# Reviewing a nanobody interface with a BrnT family toxin

The target is a BrnT family toxin from Methanomicrobia, and the sequence used may be one domain of the protein.

Target sequence: MRIKRLNWDKRNVFHIARHRITVKDVEDACSDRHIARKVRDRYLIYAETKAGRHIFIVLEKTGDNFRPITARDVSESEKKIYKKKMK

The starting binder was a nanobody (VHH) of 124 residues: QVQLVESGGGLVQAGGSLRLSCAASRRLSSLNTVAWFRQAPGKEREFVAKIIIRNGRTTYGDSVKGRFTISRDNAEYLVYLQMDSLKPEDTAVYYCAADSDTRGFPEPELYQYWGQGTQVTVSS

A model of the two together, with the target as the first chain:
Amino acid sequence: MRIKRLNWDKRNVFHIARHRITVKDVEDACSDRHIARKVRDRYLIYAETKAGRHIFIVLEKTGDNFRPITARDVSESEKKIYKKKMK
Amino acid sequence: QVQLVESGGGLVQAGGSLRLSCAASRRLSSLNTVAWFRQAPGKEREFVAKIIIRNGRTTYGDSVKGRFTISRDNAEYLVYLQMDSLKPEDTAVYYCAADSDTRGFPEPELYQYWGQGTQVTVSS
């Protein structure tokens, strides 16, 4: 899925920071190779970073752009289940 | 549009039990997943348990596994959370949530319908 622009505000930056995820982590995950799935009005992103980090991101569409709602690390025990649910 | 209403919360001593109910305004078969979440003061909403309506598969958060049981009634309008061996750290507002197609992901941001919550307080 091609993601051109992410919208950031104080609330979503603060929320992902509680999960120890930065704006850069999400931007990199969305601009690099990833698995994407649309579920109703949400866009789910699963990405593996070059450092081997697995990140799950939930986006909402805002006009022509997307707004990250949440993001978190996917643990080793969760990887298979999350990849399966994404297909 | 689905409405969810929780009931059964209250005050209970540690080691005790409570059963929460979530009443749906439509048959559960119109939903994909029903889940319970909880939120303690100052904390993020935590996944507790979910049931996949189509096949009855259940999943539990690590902190409640073995102590809590999610189930549904035969009339297909009610989902229950049986909470046994309660601990003070189980104190929270408990929310029922549902969605039509998230394939049971545990992230609260993927649930489209939410109840108003019911307070559970576990005293030592």
């Amino acid at each position: 899925m091609r993601i051109k622009r992410l919208n950031w505000d104080k609330r979503n930056v603060f929320h992902i920071a509680r999960h120890r995820i930065t704006v850069k982590d999400v931007e990199d995950a969305c601009s690099d190779r990833h698995i994407a799935r649309k579920v109703r009005d949400r866009y789910l992103i699963y990405a593996e970073t070059k450092a081997g980090r697995h990140i799950f991101i939930v986006l909402e569409k805002t006009g022509d752009n997307f707004r990250p709602i949440t993001a978190r690390d996917v643990s080793e025990s969760e990887k298979k289940i999350y990849k399966k649910k994404m297909k | 549009q689905v409405q969810l209403v929780e009931s059964g919360g209250g005050l209970v001593q540690a080691g005790g039990s409570l059963r929460l109910s979530c009443a749906a305004s439509r048959r559960l078969s119109s939903l994909n997943t029903v889940a319970w979440f909880r939120q303690a003061p100052g904390k993020e909403r935590e996944f507790v348990a979910k049931i996949i309506i189509r096949n009855g598969r259940t999943t539990y958060g690590d902190s409640v596994k073995g102590r809590f049981t999610i189930s549904r009634d035969n009339a297909e309008y009610l989902v229950y959370l049986q909470m046994d061996s309660l601990k003070p750290e189980d104190t929270a507002v408990y929310y029922c949530a549902a969605d039509s197609d998230t394939r049971g992901f545990p992230e609260p941001e993927l649930y489209q319908y939410w109840g108003q919550g019911t307070q559970v307080t576990v005293s030592s």

Numbering runs sequentially along each chain and follows no antibody scheme. The target's site combines hydrophobic strand residues (V39, L44, F56, V58, I69) with basic ones (R37, R40, R42, R72), bordered by helices carrying H15, R18 and Y82. The nanobody reached it mainly through CDR3, with framework residue E44 beside the target's R18.

None of these binders was made or assayed, so every structure and outcome is computed. All mutations are in the binder, and each candidate was built on, and compared with, the best design so far, called the baseline.

## CDR3 and the hydrophobic patch

The first candidate, R103I/F105S, made the modelled interaction much weaker, and no reliable binding position emerged. The binder's F105 had rested against the target's L44, F56, Y82, K85 and M86, a surface that a small polar serine could hardly cover. Isoleucine at 103 removed a positive charge near the target's R37, but any benefit was hidden. The starting design remained the baseline.

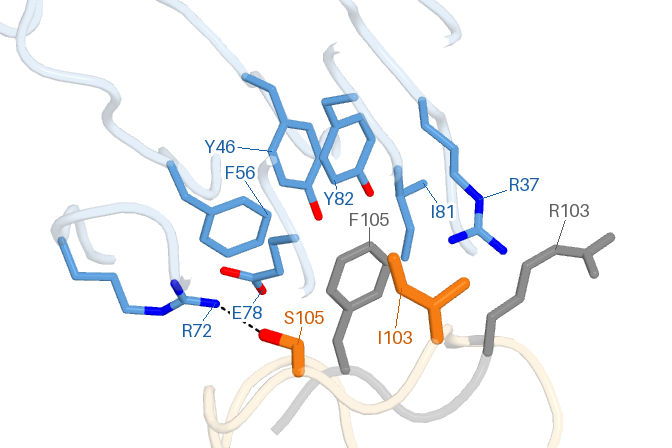
F105S and R103I near the target's R37, F56 and Y82, with old side chains gray, new ones orange and target residues blue. These views use one predicted model apiece and draw its polar contacts as dashes; the description keeps to bonds found in a majority of the models.

With L31F/P106I/Q112E, the modelled interaction got weaker. The new E112 added a salt bridge to the target's R40, which glutamine had only lain against. However, I106 gave up proline's contact with the target's Y82 and just grazed R72, while F31 in CDR1 made no lasting contact. The binder shifted, losing hydrogen bonds to the target's H19 and K85, which may have outweighed the new charge pair.

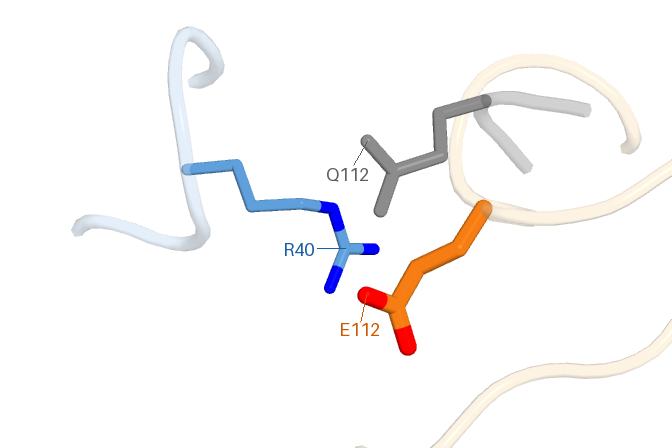
Q112E beside the target's R40.

G104D/F105Y/E109N weakened the modelled interaction sharply and left the binder's placement uncertain. G104 had skimmed the target's K85, F105 had covered the hydrophobic patch, and E109 had hydrogen-bonded to the target's H15 and R42 while lying against I69 and T70. Losing glycine's backbone freedom, adding a hydroxyl to the ring or shortening residue 109 could each have contributed.

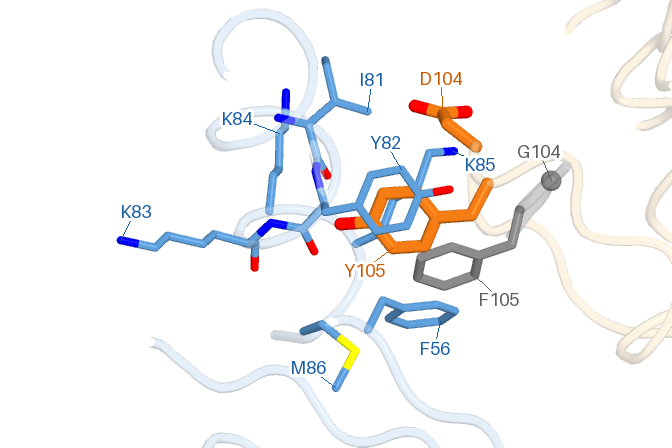
F105Y and G104D overlaid on the baseline's pose, near the target's F56, Y82 and K85.

## The arginines around the site

R57S/R103Q/Q112E strengthened the modelled interaction. Glutamine at 103 kept the backbone hydrogen bond to the target's K85 and settled against that residue, without arginine's like charge near R37. E112 again formed a salt bridge with the target's R40, while CDR2 position 57 had no steady contact before or after. All three mutations made the binder less positive, which plausibly suited this basic surface, and they were carried forward together.

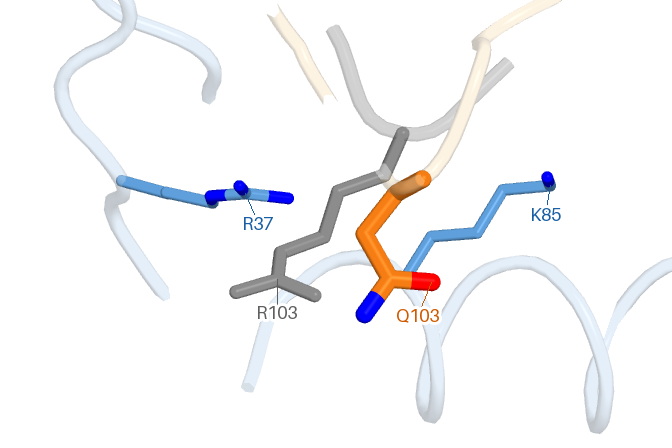
R103Q with the target's R37 and K85.

The modelled interaction became far weaker with Q103R/E107L/L110W, which could not be placed with confidence. Arginine restored the positive charge at 103. Leucine could replace neither E107's salt bridge to the target's R72 nor its hydrogen bond to Y82. L110 had nestled among the target's R42, L44 and V58, where tryptophan may have been too bulky.

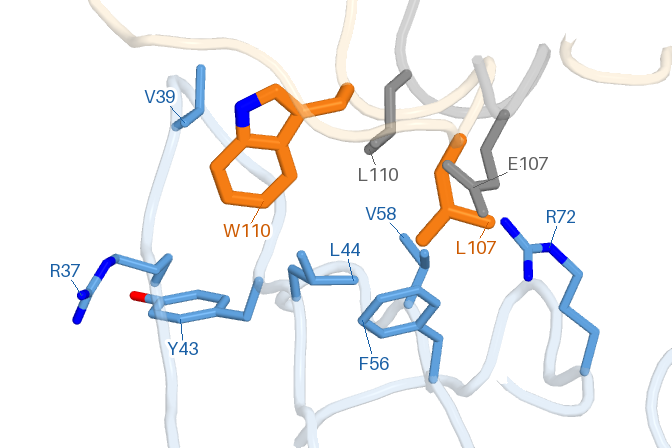
L110W and E107L among the target's L44, F56, V58 and R72.

G104A/P106L/E112D also gave a much weaker modelled interaction, with no dependable pose. The first two mutations altered the loop's backbone preferences beside the target's K85 and Y82. Aspartate at 112 kept the charge but shortened the side chain that had paired with the target's R40, so either loop shape or reach could have been responsible.

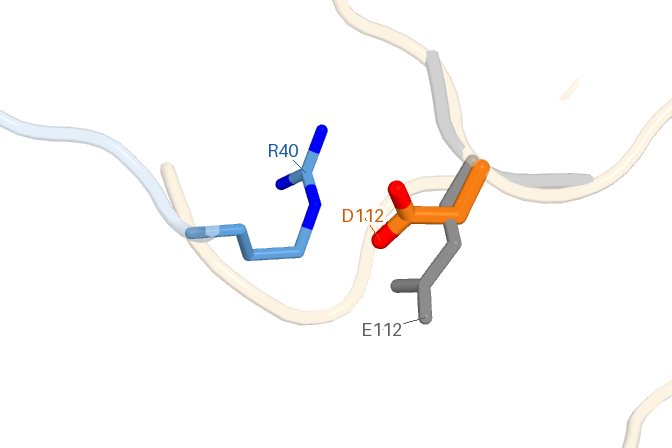
E112D overlaid on the baseline's pose, beside the target's R40.

For T102K/E107D, the modelled interaction got stronger. The shorter D107 kept the salt bridge to the target's R72 and lay against it, giving up glutamate's contacts with F56 and Y82. Residue 102 made no steady contact in either form. Elsewhere, the binder's Q103 traded its bond to the target's K85 for hydrogen bonds to R37 and Y46, and framework E44 lost its bond to H19 but came against H15. The gain may have come from this resettling, and the pair entered the baseline.

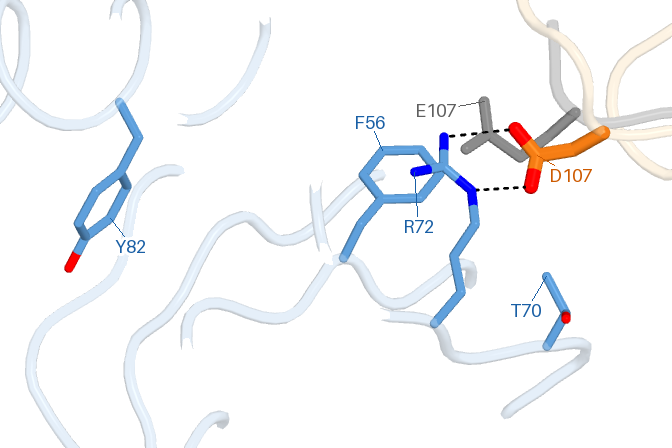
E107D with the target's F56, T70, R72 and Y82.

## The middle of CDR3

Q103V/F105Y/D107E left the modelled interaction far weaker and the pose unresolved. In the baseline, Q103 hydrogen-bonded to the target's R37, Y46 and E78, which valine's side chain cannot do. Tyrosine added a polar group to the ring lying on the target's L44 and F56, and glutamate lengthened the acid paired with R72.

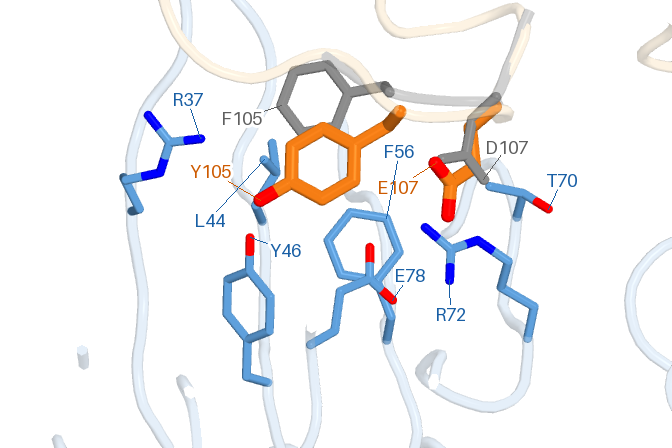
D107E and F105Y overlaid on the baseline's pose, near the target's L44, F56 and R72.

A large drop in the modelled interaction followed F105Y/D107S/E112H, again without a trustworthy placement. Serine and histidine removed the acids that had paired with the target's R72 and R40. Those losses offered a ready explanation, so the cost of tyrosine on the hydrophobic patch remained unknown.

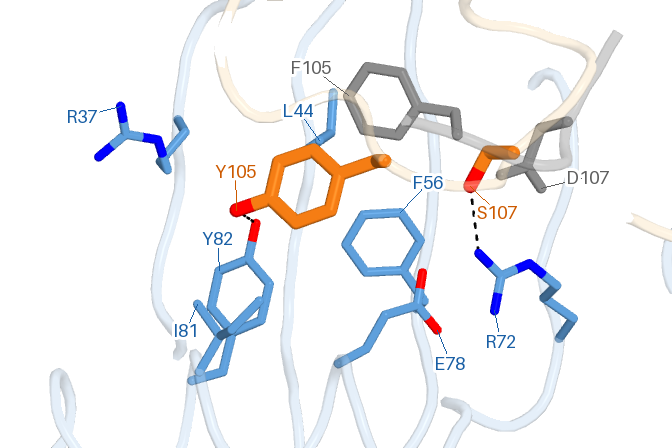
F105Y and D107S near the target's L44, F56 and R72.

D99A/D101N/F105S made the modelled interaction much weaker, and the binder found no convincing position. Its D99 had formed a salt bridge with the target's R40, and D101 had paired with R37 while touching V39. Both charges disappeared, along with the ring that covered the target's L44 and F56.

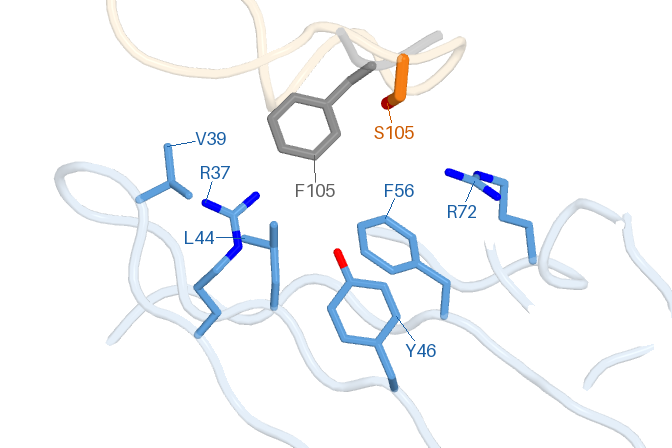
F105S overlaid on the baseline's pose, near the target's V39, L44 and F56.

With D101N/P106G, the modelled interaction again weakened greatly and the pose was uncertain. Asparagine resembles aspartate in shape but cannot form its salt bridge to the target's R37. P106 had only brushed the target's R72, so any harm from glycine more likely came from loosening the loop.

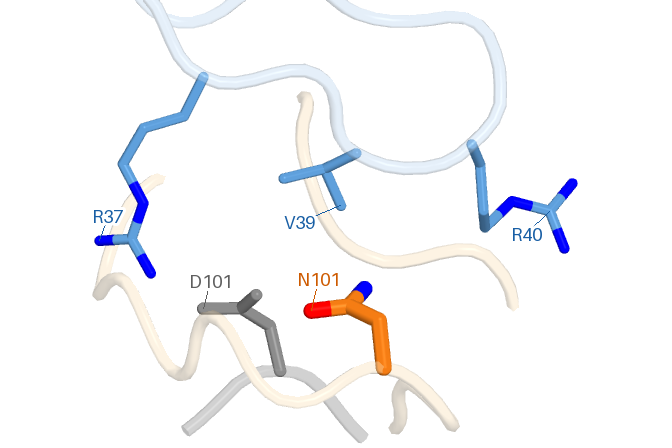
D101N beside the target's R37, V39 and R40.

D101Y/D107E/E112Q produced a far weaker modelled interaction and no reliable pose. Tyrosine and glutamine neutralized the binder's partners for the target's R37 and R40, while the acid facing R72 grew longer. The result was consistent with a need for charge pairing, though it isolated no position.

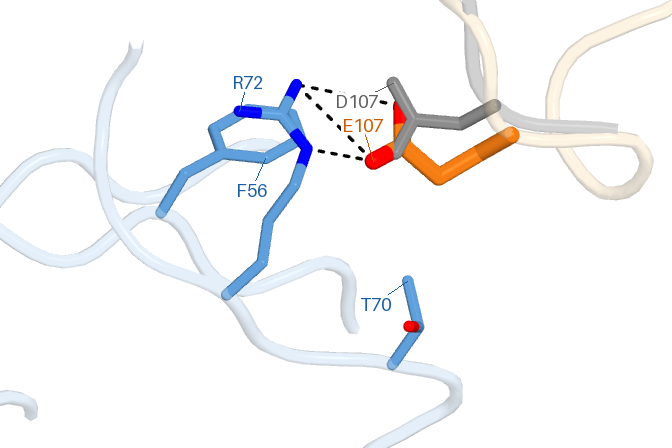
D107E with the target's F56, T70 and R72.

## The flanks of CDR3

S100Q/F105L/E109Q weakened the modelled interaction substantially. Leucine at 105 still met the target's F56 but no longer reached L44. Q109 lay against the target's I69 and T70 as glutamate had, and position 100 stayed without steady contact. The binder's D101 switched from the target's R37 to R40, and Q103 also lost its bond to R37. Thinner hydrophobic coverage and the loosened hold on R37 were both plausible causes.

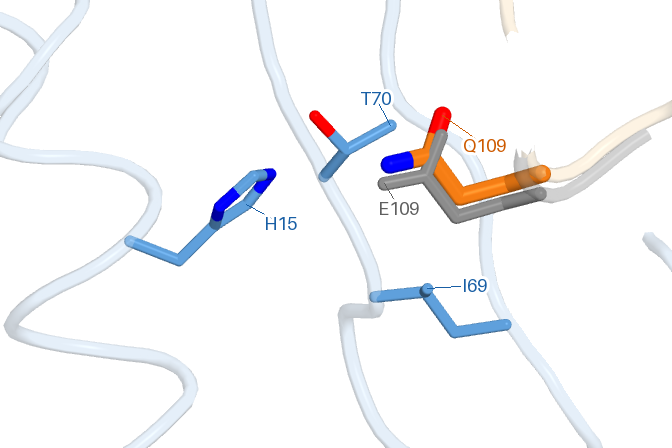
E109Q near the target's H15, I69 and T70.

The modelled interaction was far weaker for D99Q/E109D/L110Y, whose placement was unreliable. Glutamine removed a charge paired with the target's R40, and aspartate shortened the side chain lying along I69 and T70. L110 had fitted among the target's R42, L44, F56 and V58, with its backbone bonded to R40. Tyrosine, like tryptophan earlier, may have crowded that space.

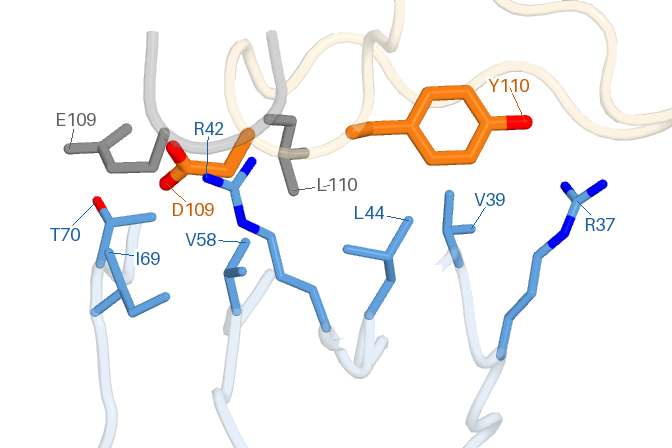
L110Y and E109D among the target's R42, L44, V58, I69 and T70.

D99Y/Q103E/D107E likewise made the modelled interaction much weaker, with no settled pose. Tyrosine gave up the salt bridge to the target's R40, and the acid at R72 was lengthened. Glutamate at 103 might have suited the target's R37, but it lacked glutamine's hydrogen-bond donor and put a negative charge beside the target's E78.

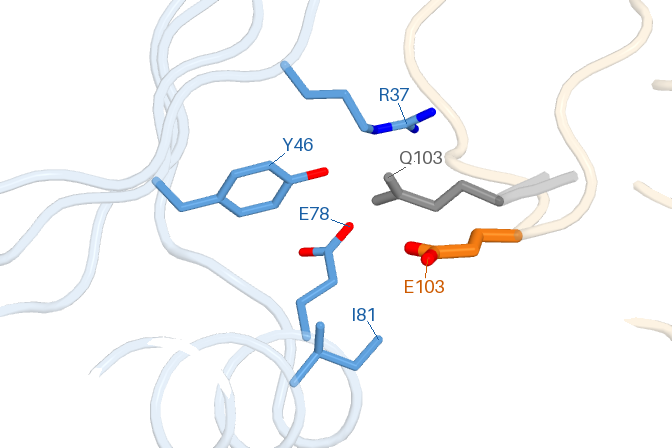
Q103E overlaid on the baseline's pose, near the target's R37, Y46 and E78.

Under S100T/D107E/E112Q, the modelled interaction got much weaker. T100 made no steady contact, and Q112 still touched the target's R40 but lost the salt bridge. E107 kept its pairing with the target's R72 and regained F56. Meanwhile the binder's D101 moved from the target's R37 to R40, and Q103 lost its bonds to R37 and Y46. Conservative mutations thus seemed able to disturb contacts several residues away.

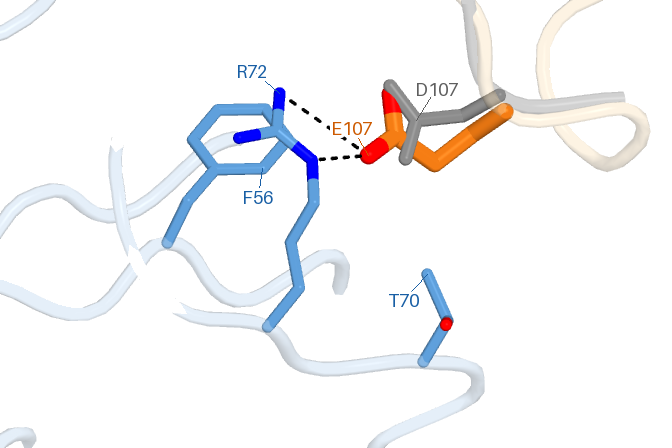
D107E beside the target's F56, T70 and R72.

L31F/S100T/P106I gave a stronger modelled interaction and became the baseline. Isoleucine at 106 rested against the target's R72, which proline had only brushed, and the binder's Q103 sat more closely against Y46 and E78. Neither F31 nor T100 made steady contact. L31F and P106I had been part of a weaker candidate on the starting design, so their value apparently depended on the surrounding sequence.

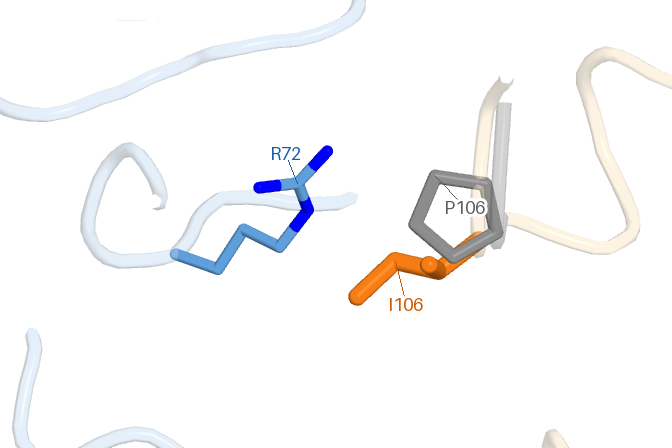
P106I beside the target's R72.

Y111D/E112W made the modelled interaction far weaker and left no credible pose. Tryptophan removed the salt bridge from 112 to the target's R40, and the new acid at 111 evidently did not compensate. Y111 had hardly touched R40, so its ring may instead have supported the loop.

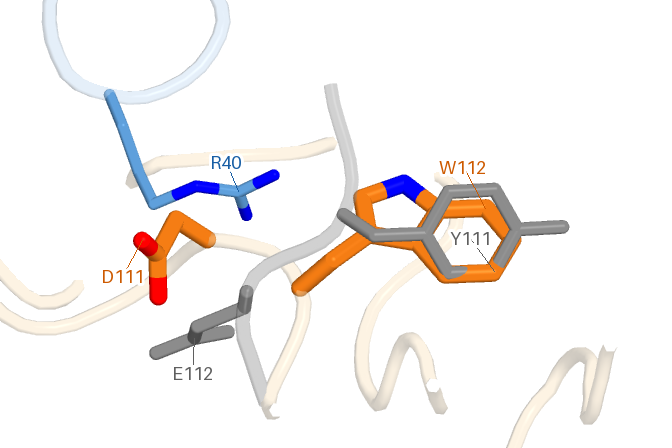
Y111D and E112W overlaid on the baseline's pose, beside the target's R40.

## What this target wants from a binder

The best design combined R57S/R103Q/Q112E, T102K/E107D and L31F/S100T/P106I. Its modelled interaction was far stronger than the starting design's, although its predicted interface was only moderately confident.

Final sequence: QVQLVESGGGLVQAGGSLRLSCAASRRLSSFNTVAWFRQAPGKEREFVAKIIIRNGSTTYGDSVKGRFTISRDNAEYLVYLQMDSLKPEDTAVYYCAADTDKQGFIDPELYEYWGQGTQVTVSS

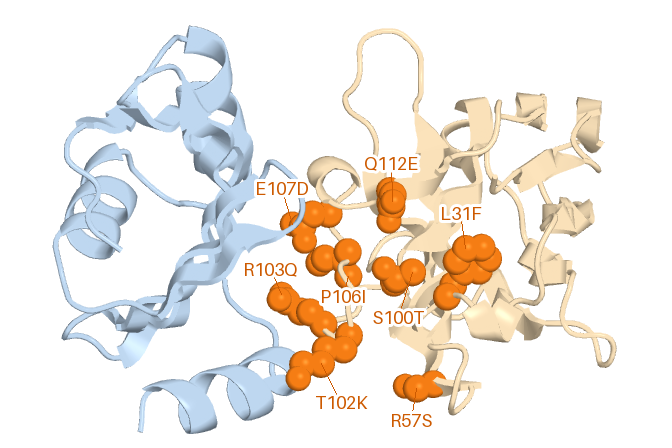
The whole final complex, with the target pale blue, the binder pale orange and side chains that differ from the start as orange spheres.

No mutation was tried alone, so these preferences are inferences. The predictions favored acids facing the target's arginines: the binder's D99 and E112 at R40, D101 at R37, D107 at R72 and framework E44 at R18. At binder position 103 they favored neutral glutamine, able to hydrogen-bond with the target's R37, Y46 and E78 alike.

For close packing, the predictions favored the binder's F105 against the target's L44, and L110 among R42, L44, F56 and V58. The binder's E109 lay along the target's I69, and I106 suited R72 once the rest of the loop had changed.

The predictions argued against neutralizing the CDR3 acids, replacing F105 or G104, or putting a large aromatic at 110. Matching charge alone did not appear sufficient, since every candidate that lengthened D107 or shortened E109 or E112 had a much weaker modelled interaction.